Nanobody substitutions against a YCII-related domain-containing protein

A surface that mixes greasy, polar and charged side chains poses a double problem: a binder must cover the greasy ones without leaving the others buried and unpaired. The site on this YCII-related domain-containing protein, formed by helices, strands and loops, was such a surface. All structures and changes in binding were computed, not measured.

Target sequence: MARYMLSVHSREGEVREPPTEEEMQRSHAQLGVIEREMAAEGAWVFSARLHEAGTATVVRMSGDEVLTTDGPFAESKDHLGGFYLIEAADLDAALGWAAKVTAAIGVPIEVRPLAGFADEPRA

Starting nanobody (VHH): EVKLVESGGGLVQPGGSLRLSCAASGSISSFFAIGWYRQTPGKQRDLVADISRDDYTYYGDSVKGRFTISRDNTKNTVYLQMNSLKPEDTAVYYCYGGALIRFDYWGQGTQVTVSS

Folding the sequences together gives this model.
Amino acid sequence: MARYMLSVHSREGEVREPPTEEEMQRSHAQLGVIEREMAAEGAWVFSARLHEAGTATVVRMSGDEVLTTDGPFAESKDHLGGFYLIEAADLDAALGWAAKVTAAIGVPIEVRPLAGFADEPRA
Amino acid sequence: EVKLVESGGGLVQPGGSLRLSCAASGSISSFFAIGWYRQTPGKQRDLVADISRDDYTYYGDSVKGRFTISRDNTKNTVYLQMNSLKPEDTAVYYCYGGALIRFDYWGQGTQVTVSS
Repeated sequence: MARYMLSVHSREGEVREPPTEEEMQRSHAQLGVIEREMAAEGAWVFSARLHEAGTATVVRMSGDEVLTTDGPFAESKDHLGGFYLIEAADLDAALGWAAKVTAAIGVPIEVRPLAGFADEPRA
Repeated sequence: EVKLVESGGGLVQPGGSLRLSCAASGSISSFFAIGWYRQTPGKQRDLVADISRDDYTYYGDSVKGRFTISRDNTKNTVYLQMNSLKPEDTAVYYCYGGALIRFDYWGQGTQVTVSS
């Protein structure tokens, strides 16, 4: 068993046509079914949604000083917006889940294996 | 169909209080988080407060200790109790719901004006 992050990104400054209320309700219902299926098969570990990239703050060292800077870390215009953390037998199984998600919401899903996982801080 | 409708805005003197309500037409338990942003003319929307599906609360630094967010799932309503109001709190307040890993719902906004 391995863990994978299925993530959606949003593009900074992109103007896109909002979905109709009907499209929104359908996508919402489809994702609900997928999440329940994940849970029923023991695939769901965690999910989260991030606020927009403009709410981010970067903390770094500059010489001996700690500096904080408003805005996201990445220079890219694409920023992480939300994700599922799942457990699956292999990448093919994780891609199966990602296919269901992208079909429901109409946007690309990045599938990325976790190198490790810890649910407690180190002593 | 999911709609968010704000109410409770108005004019208030500095130091006063207001209570905003956000009524949802669908179940608010389907949101990862629901809460409030505010916007002044010419500026980006600022996150004021939200409450997660499992009752974790987040407050913006400028309102922490003065504002309280709460949720009533039986009424599908989120409340923002705003105390010790300052002129800097003057803004349009938008109810916000983050549903799914991607979709956002927004209300139409309610004006809050704090002035003597």

Numbering ran sequentially along each chain, with no antibody scheme. Each step was made on the baseline, the best design up to that point. Initially this was the starting nanobody, which the model could not place confidently on the target.

L100F/D104P, in the binder's CDR3 loop, was predicted to be detrimental to binding. Neither design had a reliable pose, so contacts could not explain the decline. The baseline stayed.

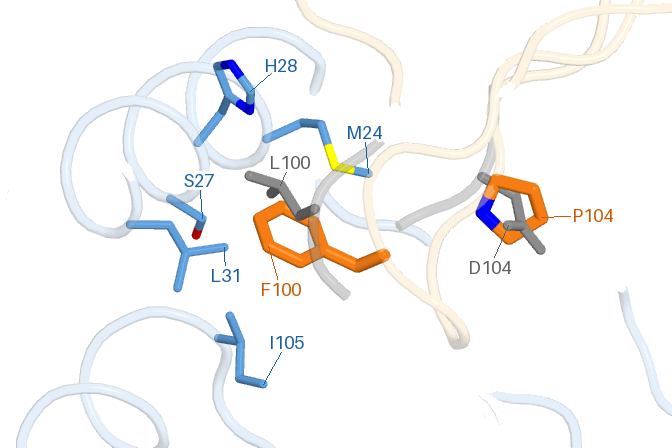
L100F/D104P near target M24, H28 and L31, with the old binder laid onto the new pose, old side chains gray, new ones orange and target residues blue. The close-ups each come from a single predicted structure, whose polar contacts are dashed; the text follows the consensus of the predictions, so the two can differ.

For G98S/I101M, also in CDR3, the computed change in binding was negligible. Contacts could now be assigned: S98 hydrogen-bonded to target R49, and M101 lay against target V8 and G82. They brought no clear advantage, and neither substitution was kept.

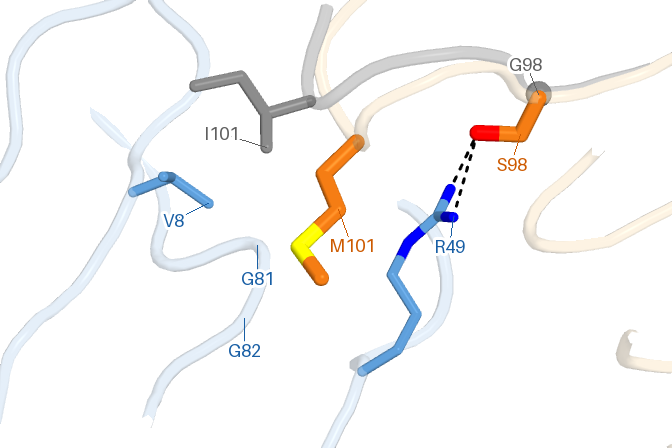
G98S/I101M near target V8, R49 and G82, with the old binder laid onto the new pose.

R102L, in the same loop, was expected to make little difference to binding. The leucine touched target V107, and its backbone hydrogen-bonded to target R49. Replacing the charge with a medium-sized aliphatic group was apparently not enough, and the baseline stood.

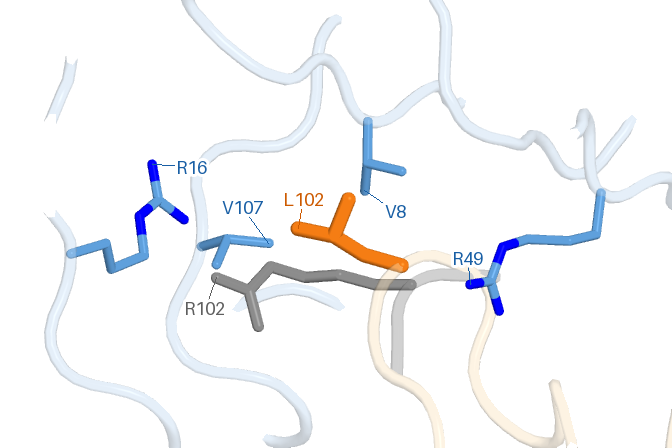
R102L with target V8, R49 and V107.

With R102Y, predicted binding improved greatly. Where the arginine design had lacked a dependable pose, the tyrosine settled against target V8, I105 and V107. Its broad ring probably covered this hydrophobic cluster more fully than leucine had. This became the baseline.

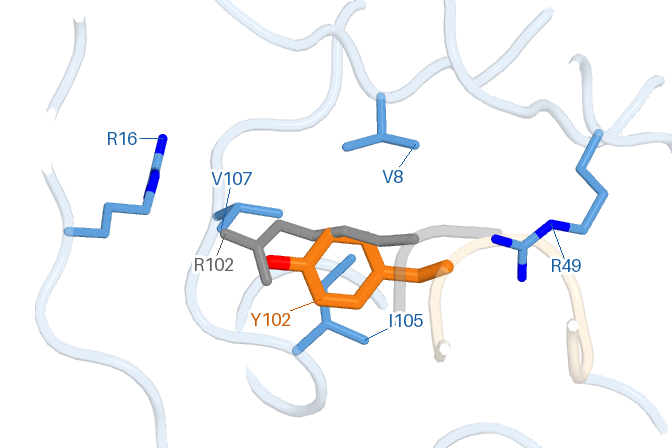
R102Y with target V8, I105 and V107.

The CDR3 variant Y96R/L100V/F103T was dropped, with far weaker predicted binding. In the baseline, Y96 had hydrogen-bonded to target R49, L100 had rested on target H28 and L31, and F103 had covered target M24, S27, H28, L31 and I105. The variant had no reliable pose. Shrinking two hydrophobic side chains and placing a positive charge near R49 could each have contributed.

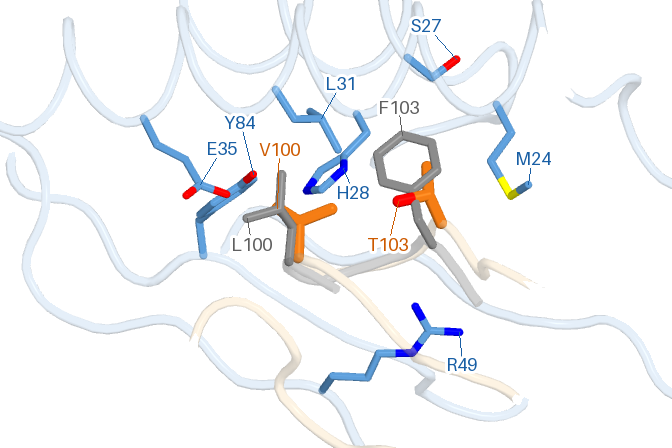
L100V/F103T with target M24, H28, L31 and R49.

Modeling suggested that, upon F32I/Y96I/F103L, the binder lost affinity. In CDR1, F32 had spanned target S47, A48 and R49, whereas isoleucine reached only R49. I96 could not supply the tyrosine's hydrogen bond, and L103 kept most of the phenylalanine's contacts but not target M24. Binder L100 also slipped off target H28 and L31. No single substitution could be blamed, and none was kept.

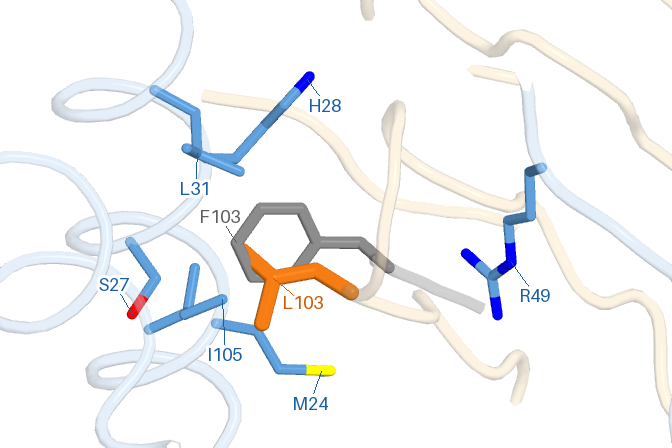
F103L with target M24, S27, H28 and L31.

A99R, in CDR3, was detrimental to modeled binding. Alanine had sat against target H28. Arginine added a hydrogen bond there, contact with target L31 and a salt bridge to target E35, but binder Y96 and Y105 lost their hydrogen bonds to target R49 and H28, respectively. The long side chain may have disturbed more than it gained, so A99 stayed.

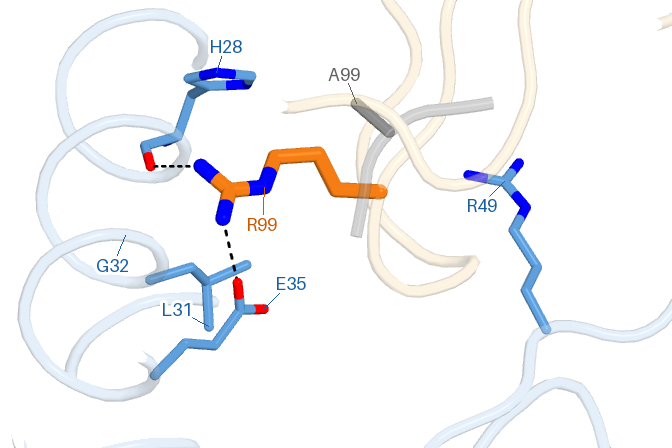
A99R with target H28, L31 and E35.

The computed change for Y102S was a large decrease in binding. Serine still touched target V8 but no longer reached I105 or V107, and binder Y96 lost its bond to target R49. Since serine also carries a hydroxyl, the ring seemed to be what mattered. Y102 was retained.

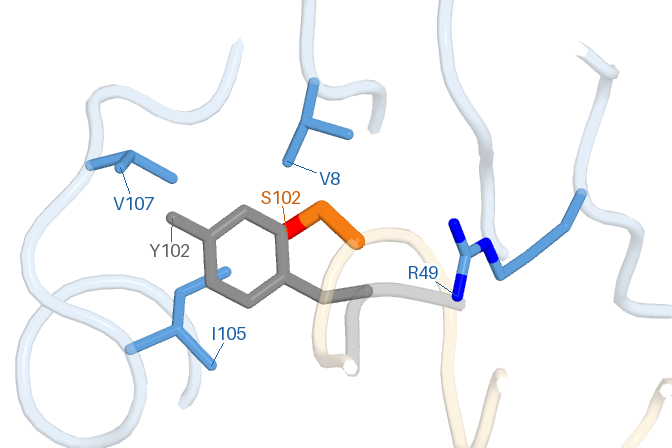
Y102S with target V8, I105 and V107.

D50T/R53S/L100R was predicted to improve binding. In CDR2, T50 kept the aspartate's hydrogen bond to target H51 and added packing against it, while position 53 made no lasting contact before or after. R100 preserved the leucine's contacts with target H28 and L31, hydrogen-bonded to H28 and formed a salt bridge with target E35, although it also approached the like-charged target R36. Arginine plausibly suited a spot where a greasy patch bordered an acid, but its share of the gain was not isolated. Elsewhere, binder S30 gained a hydrogen bond to target H28, and binder Y58 met target T55. All three substitutions entered the baseline.

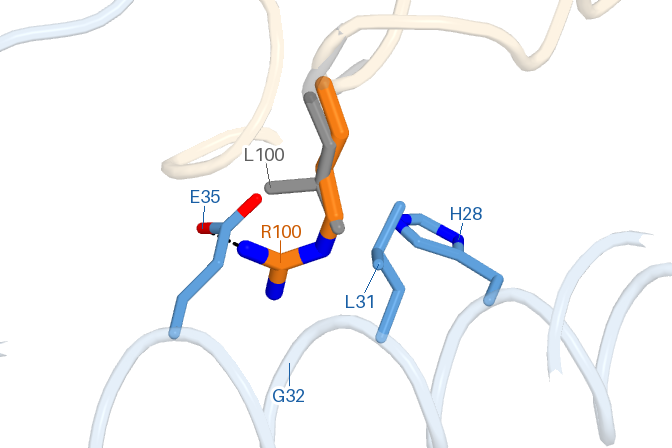
L100R with target H28, L31, G32 and E35.

With Y102W, predicted binding held steady. Tryptophan covered the same target V8, I105 and V107, giving up a hydrogen bond that tyrosine now made to target R16 and gaining a backbone bond to target R49. Either large aromatic seemed to serve, and tyrosine stayed.

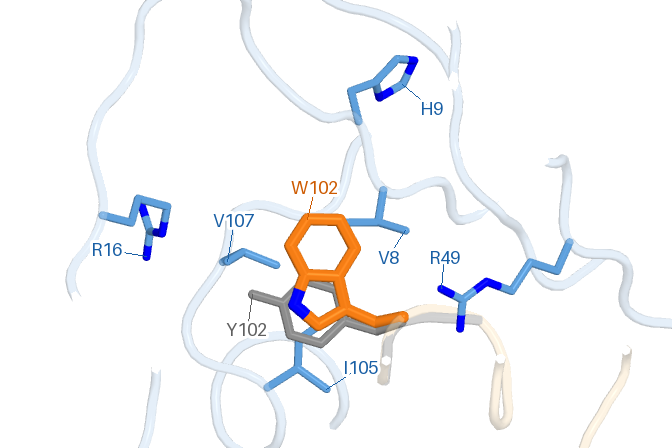
Y102W with target V8, R16, I105 and V107.

The G98D/Y102N/D104K variant was dropped, as it was expected to bind far worse. D98 formed a salt bridge with target R49, which glycine had only grazed. However, K104 replaced the aspartate's salt bridge to R49 with a like-charge encounter, while pairing with target E52. N102 retained only target I105 from the hydrophobic cluster. The new ion pairs apparently could not offset the missing ring and the repulsion.

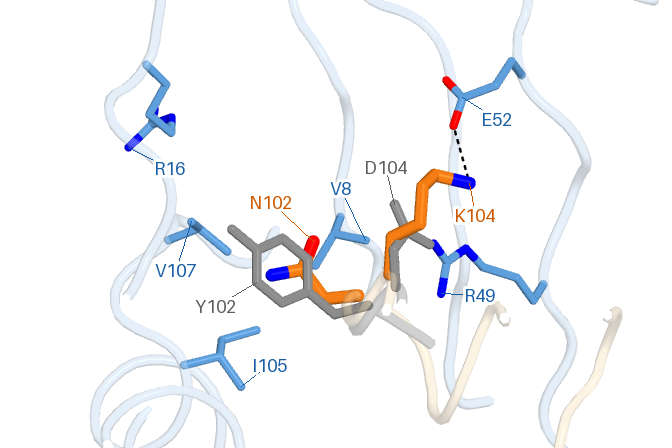
Y102N/D104K with target V8, R49, E52, I105 and V107.

Modeling suggested that, upon Y58W/Y105R, the binder lost much of its affinity. In CDR2, Y58 had lain against target H51 and T55, but tryptophan found no stable contact. In CDR3, Y105 had covered target M24, Q25 and H28 and hydrogen-bonded to H28, whereas arginine kept only M24. Either loss could have mattered, and both tyrosines stayed.

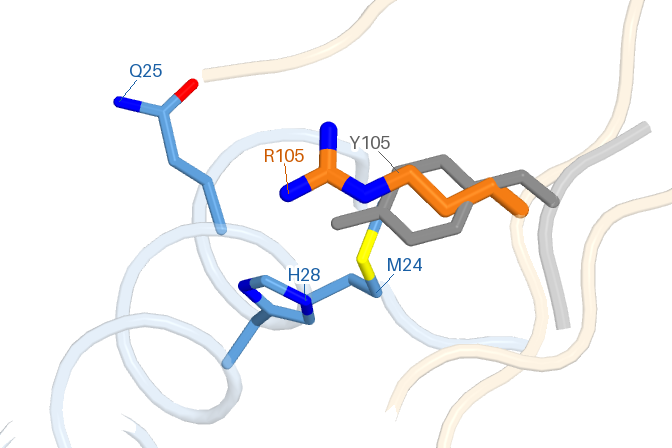
Y105R with target M24, Q25 and H28.

S30R/Y58M/F103W was strongly detrimental to predicted binding. In CDR1, R30 lost the serine's hydrogen bond to target H28, while M58 preserved the tyrosine's contacts. W103 reached target P19 and M24 and hydrogen-bonded to S27, but left H28 and L31. Binder Y105 also lost its bond to H28, so the loosened hold on this histidine was a plausible cause. The baseline was unchanged.

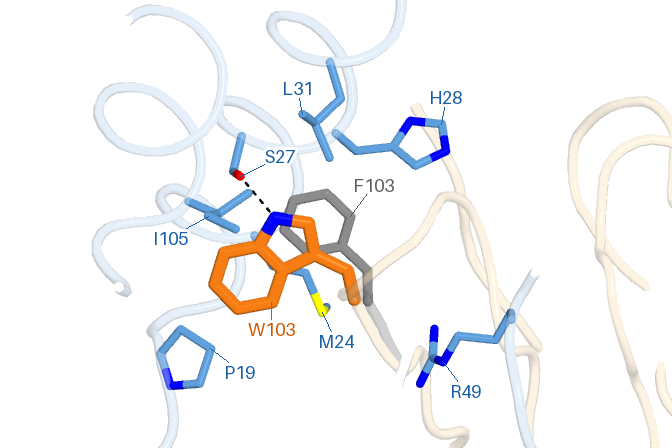
F103W with target P19, M24, S27, H28 and L31.

For F32Q, the computed change in binding was a decrease. Glutamine hydrogen-bonded to target S47 and the backbone of R49, but of the ring's packing across S47, A48 and R49, only that on R49 survived. A flat nonpolar face probably suited this strand better than polar bonds that competed with water. F32 stayed.

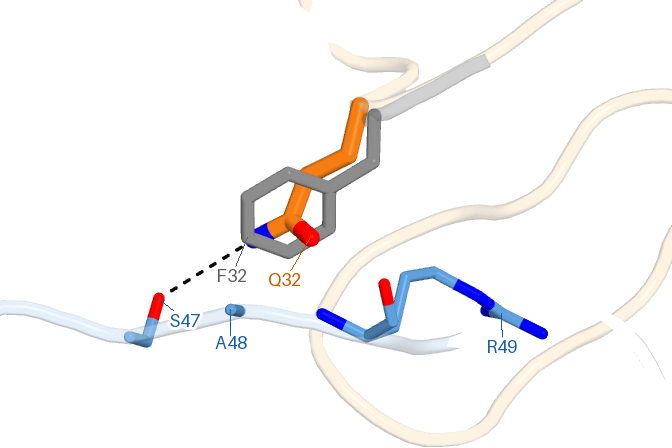
F32Q with target S47, A48 and R49.

G98A/F103L was expected to strengthen binding. Alanine's methyl group rested on target R49, which glycine had scarcely reached, and may also have stiffened the loop. L103 kept target S27, H28 and L31 and traded I105 for M24. Binder R100 lost its hydrogen bond to target H28 but also its unfavorable proximity to target R36. F103L had earlier been part of a set predicted to bind worse, so it could not be credited alone. The pair joined the baseline.

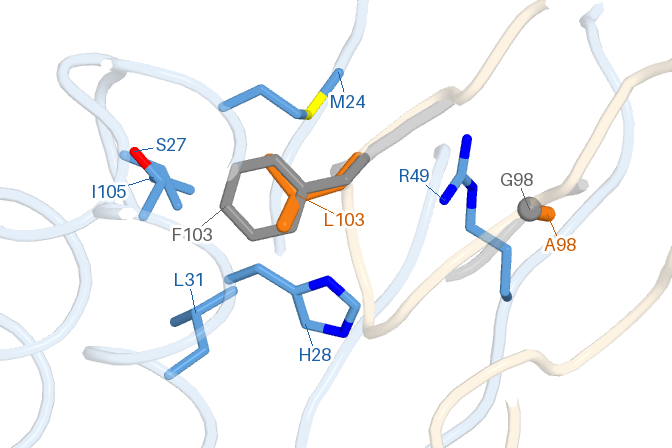
G98A/F103L with target M24, H28, L31 and R49.

With S30L/D104Y, modeled binding weakened sharply. Leucine could not replace the serine's hydrogen bond to target H28 and found no steady partner. Y104 leaned on target R49 but lacked the charge for the aspartate's salt bridge. Both polar interactions may have mattered, and the baseline stood.

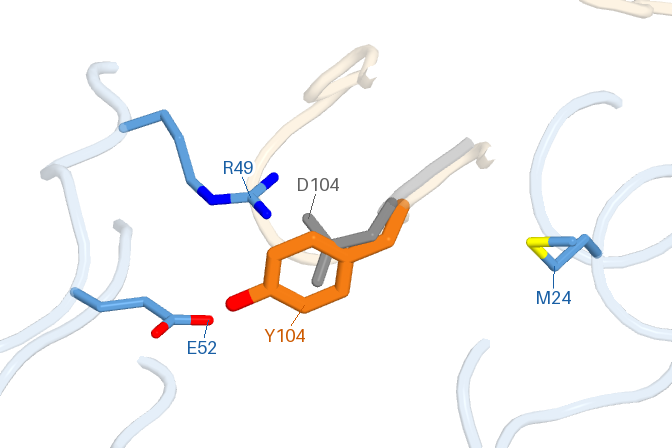
D104Y with target M24, R49 and E52.

The T50D/R100N/L103F variant was dropped for weaker predicted binding. D50 only brushed target H51, which threonine had both bonded to and packed against. N100 kept target L31 but lost H28 and the salt bridge to E35. F103 shifted from target H28 and L31 toward P19 and I105. The cost could not be divided among them.

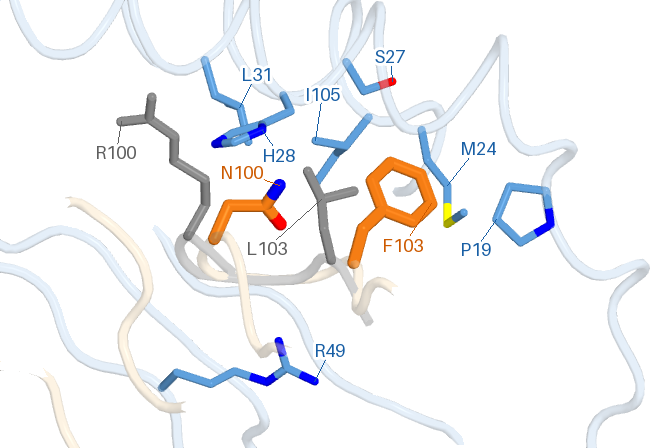
R100N/L103F with target P19, H28, L31 and I105.

The best design overall carried D50T/R53S/G98A/L100R/R102Y/F103L. It had a confidently modeled interface and was predicted to bind far better than the start.

Final sequence: EVKLVESGGGLVQPGGSLRLSCAASGSISSFFAIGWYRQTPGKQRDLVATISSDDYTYYGDSVKGRFTISRDNTKNTVYLQMNSLKPEDTAVYYCYGAARIYLDYWGQGTQVTVSS

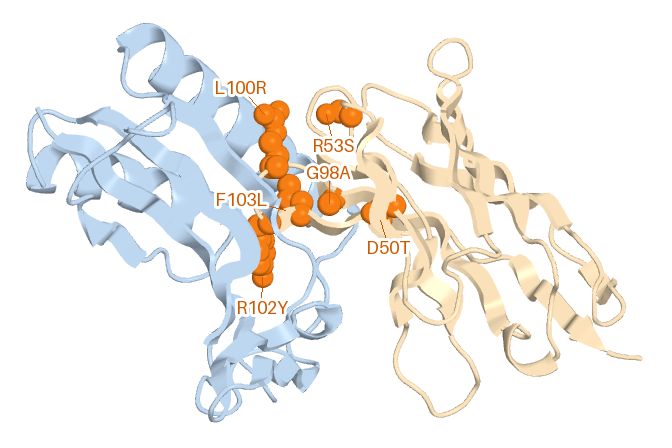
The whole final complex, with the target pale blue, the binder pale orange and side chains that differ from the start as orange spheres.

The predictions most clearly favored a large aromatic, tyrosine or tryptophan, at binder position 102, over target V8, I105 and V107. Target R49 was a hub, held by the CDR3 backbone and surrounded by binder F32, Y96, A98 and D104. Here the models preferred a nonpolar ring at 32 and, on evidence from combined substitutions, a hydrogen-bonding tyrosine at 96 and an acid at 104.

Along the target helix from M24 to E35, the favored design had a small alanine at 99, an arginine reaching E35 from 100, a leucine at 103, and S30 and Y105 hydrogen-bonding to target H28. Binder T50 and Y58 covered target H51, while I101 lay on target G82, F83 and Y84. Apart from A99, these choices were not tested singly. The predictions argued against small polar residues at 102, arginine at 99, positive charge near target R49, and new contacts bought at the expense of existing ones around target H28 and R49.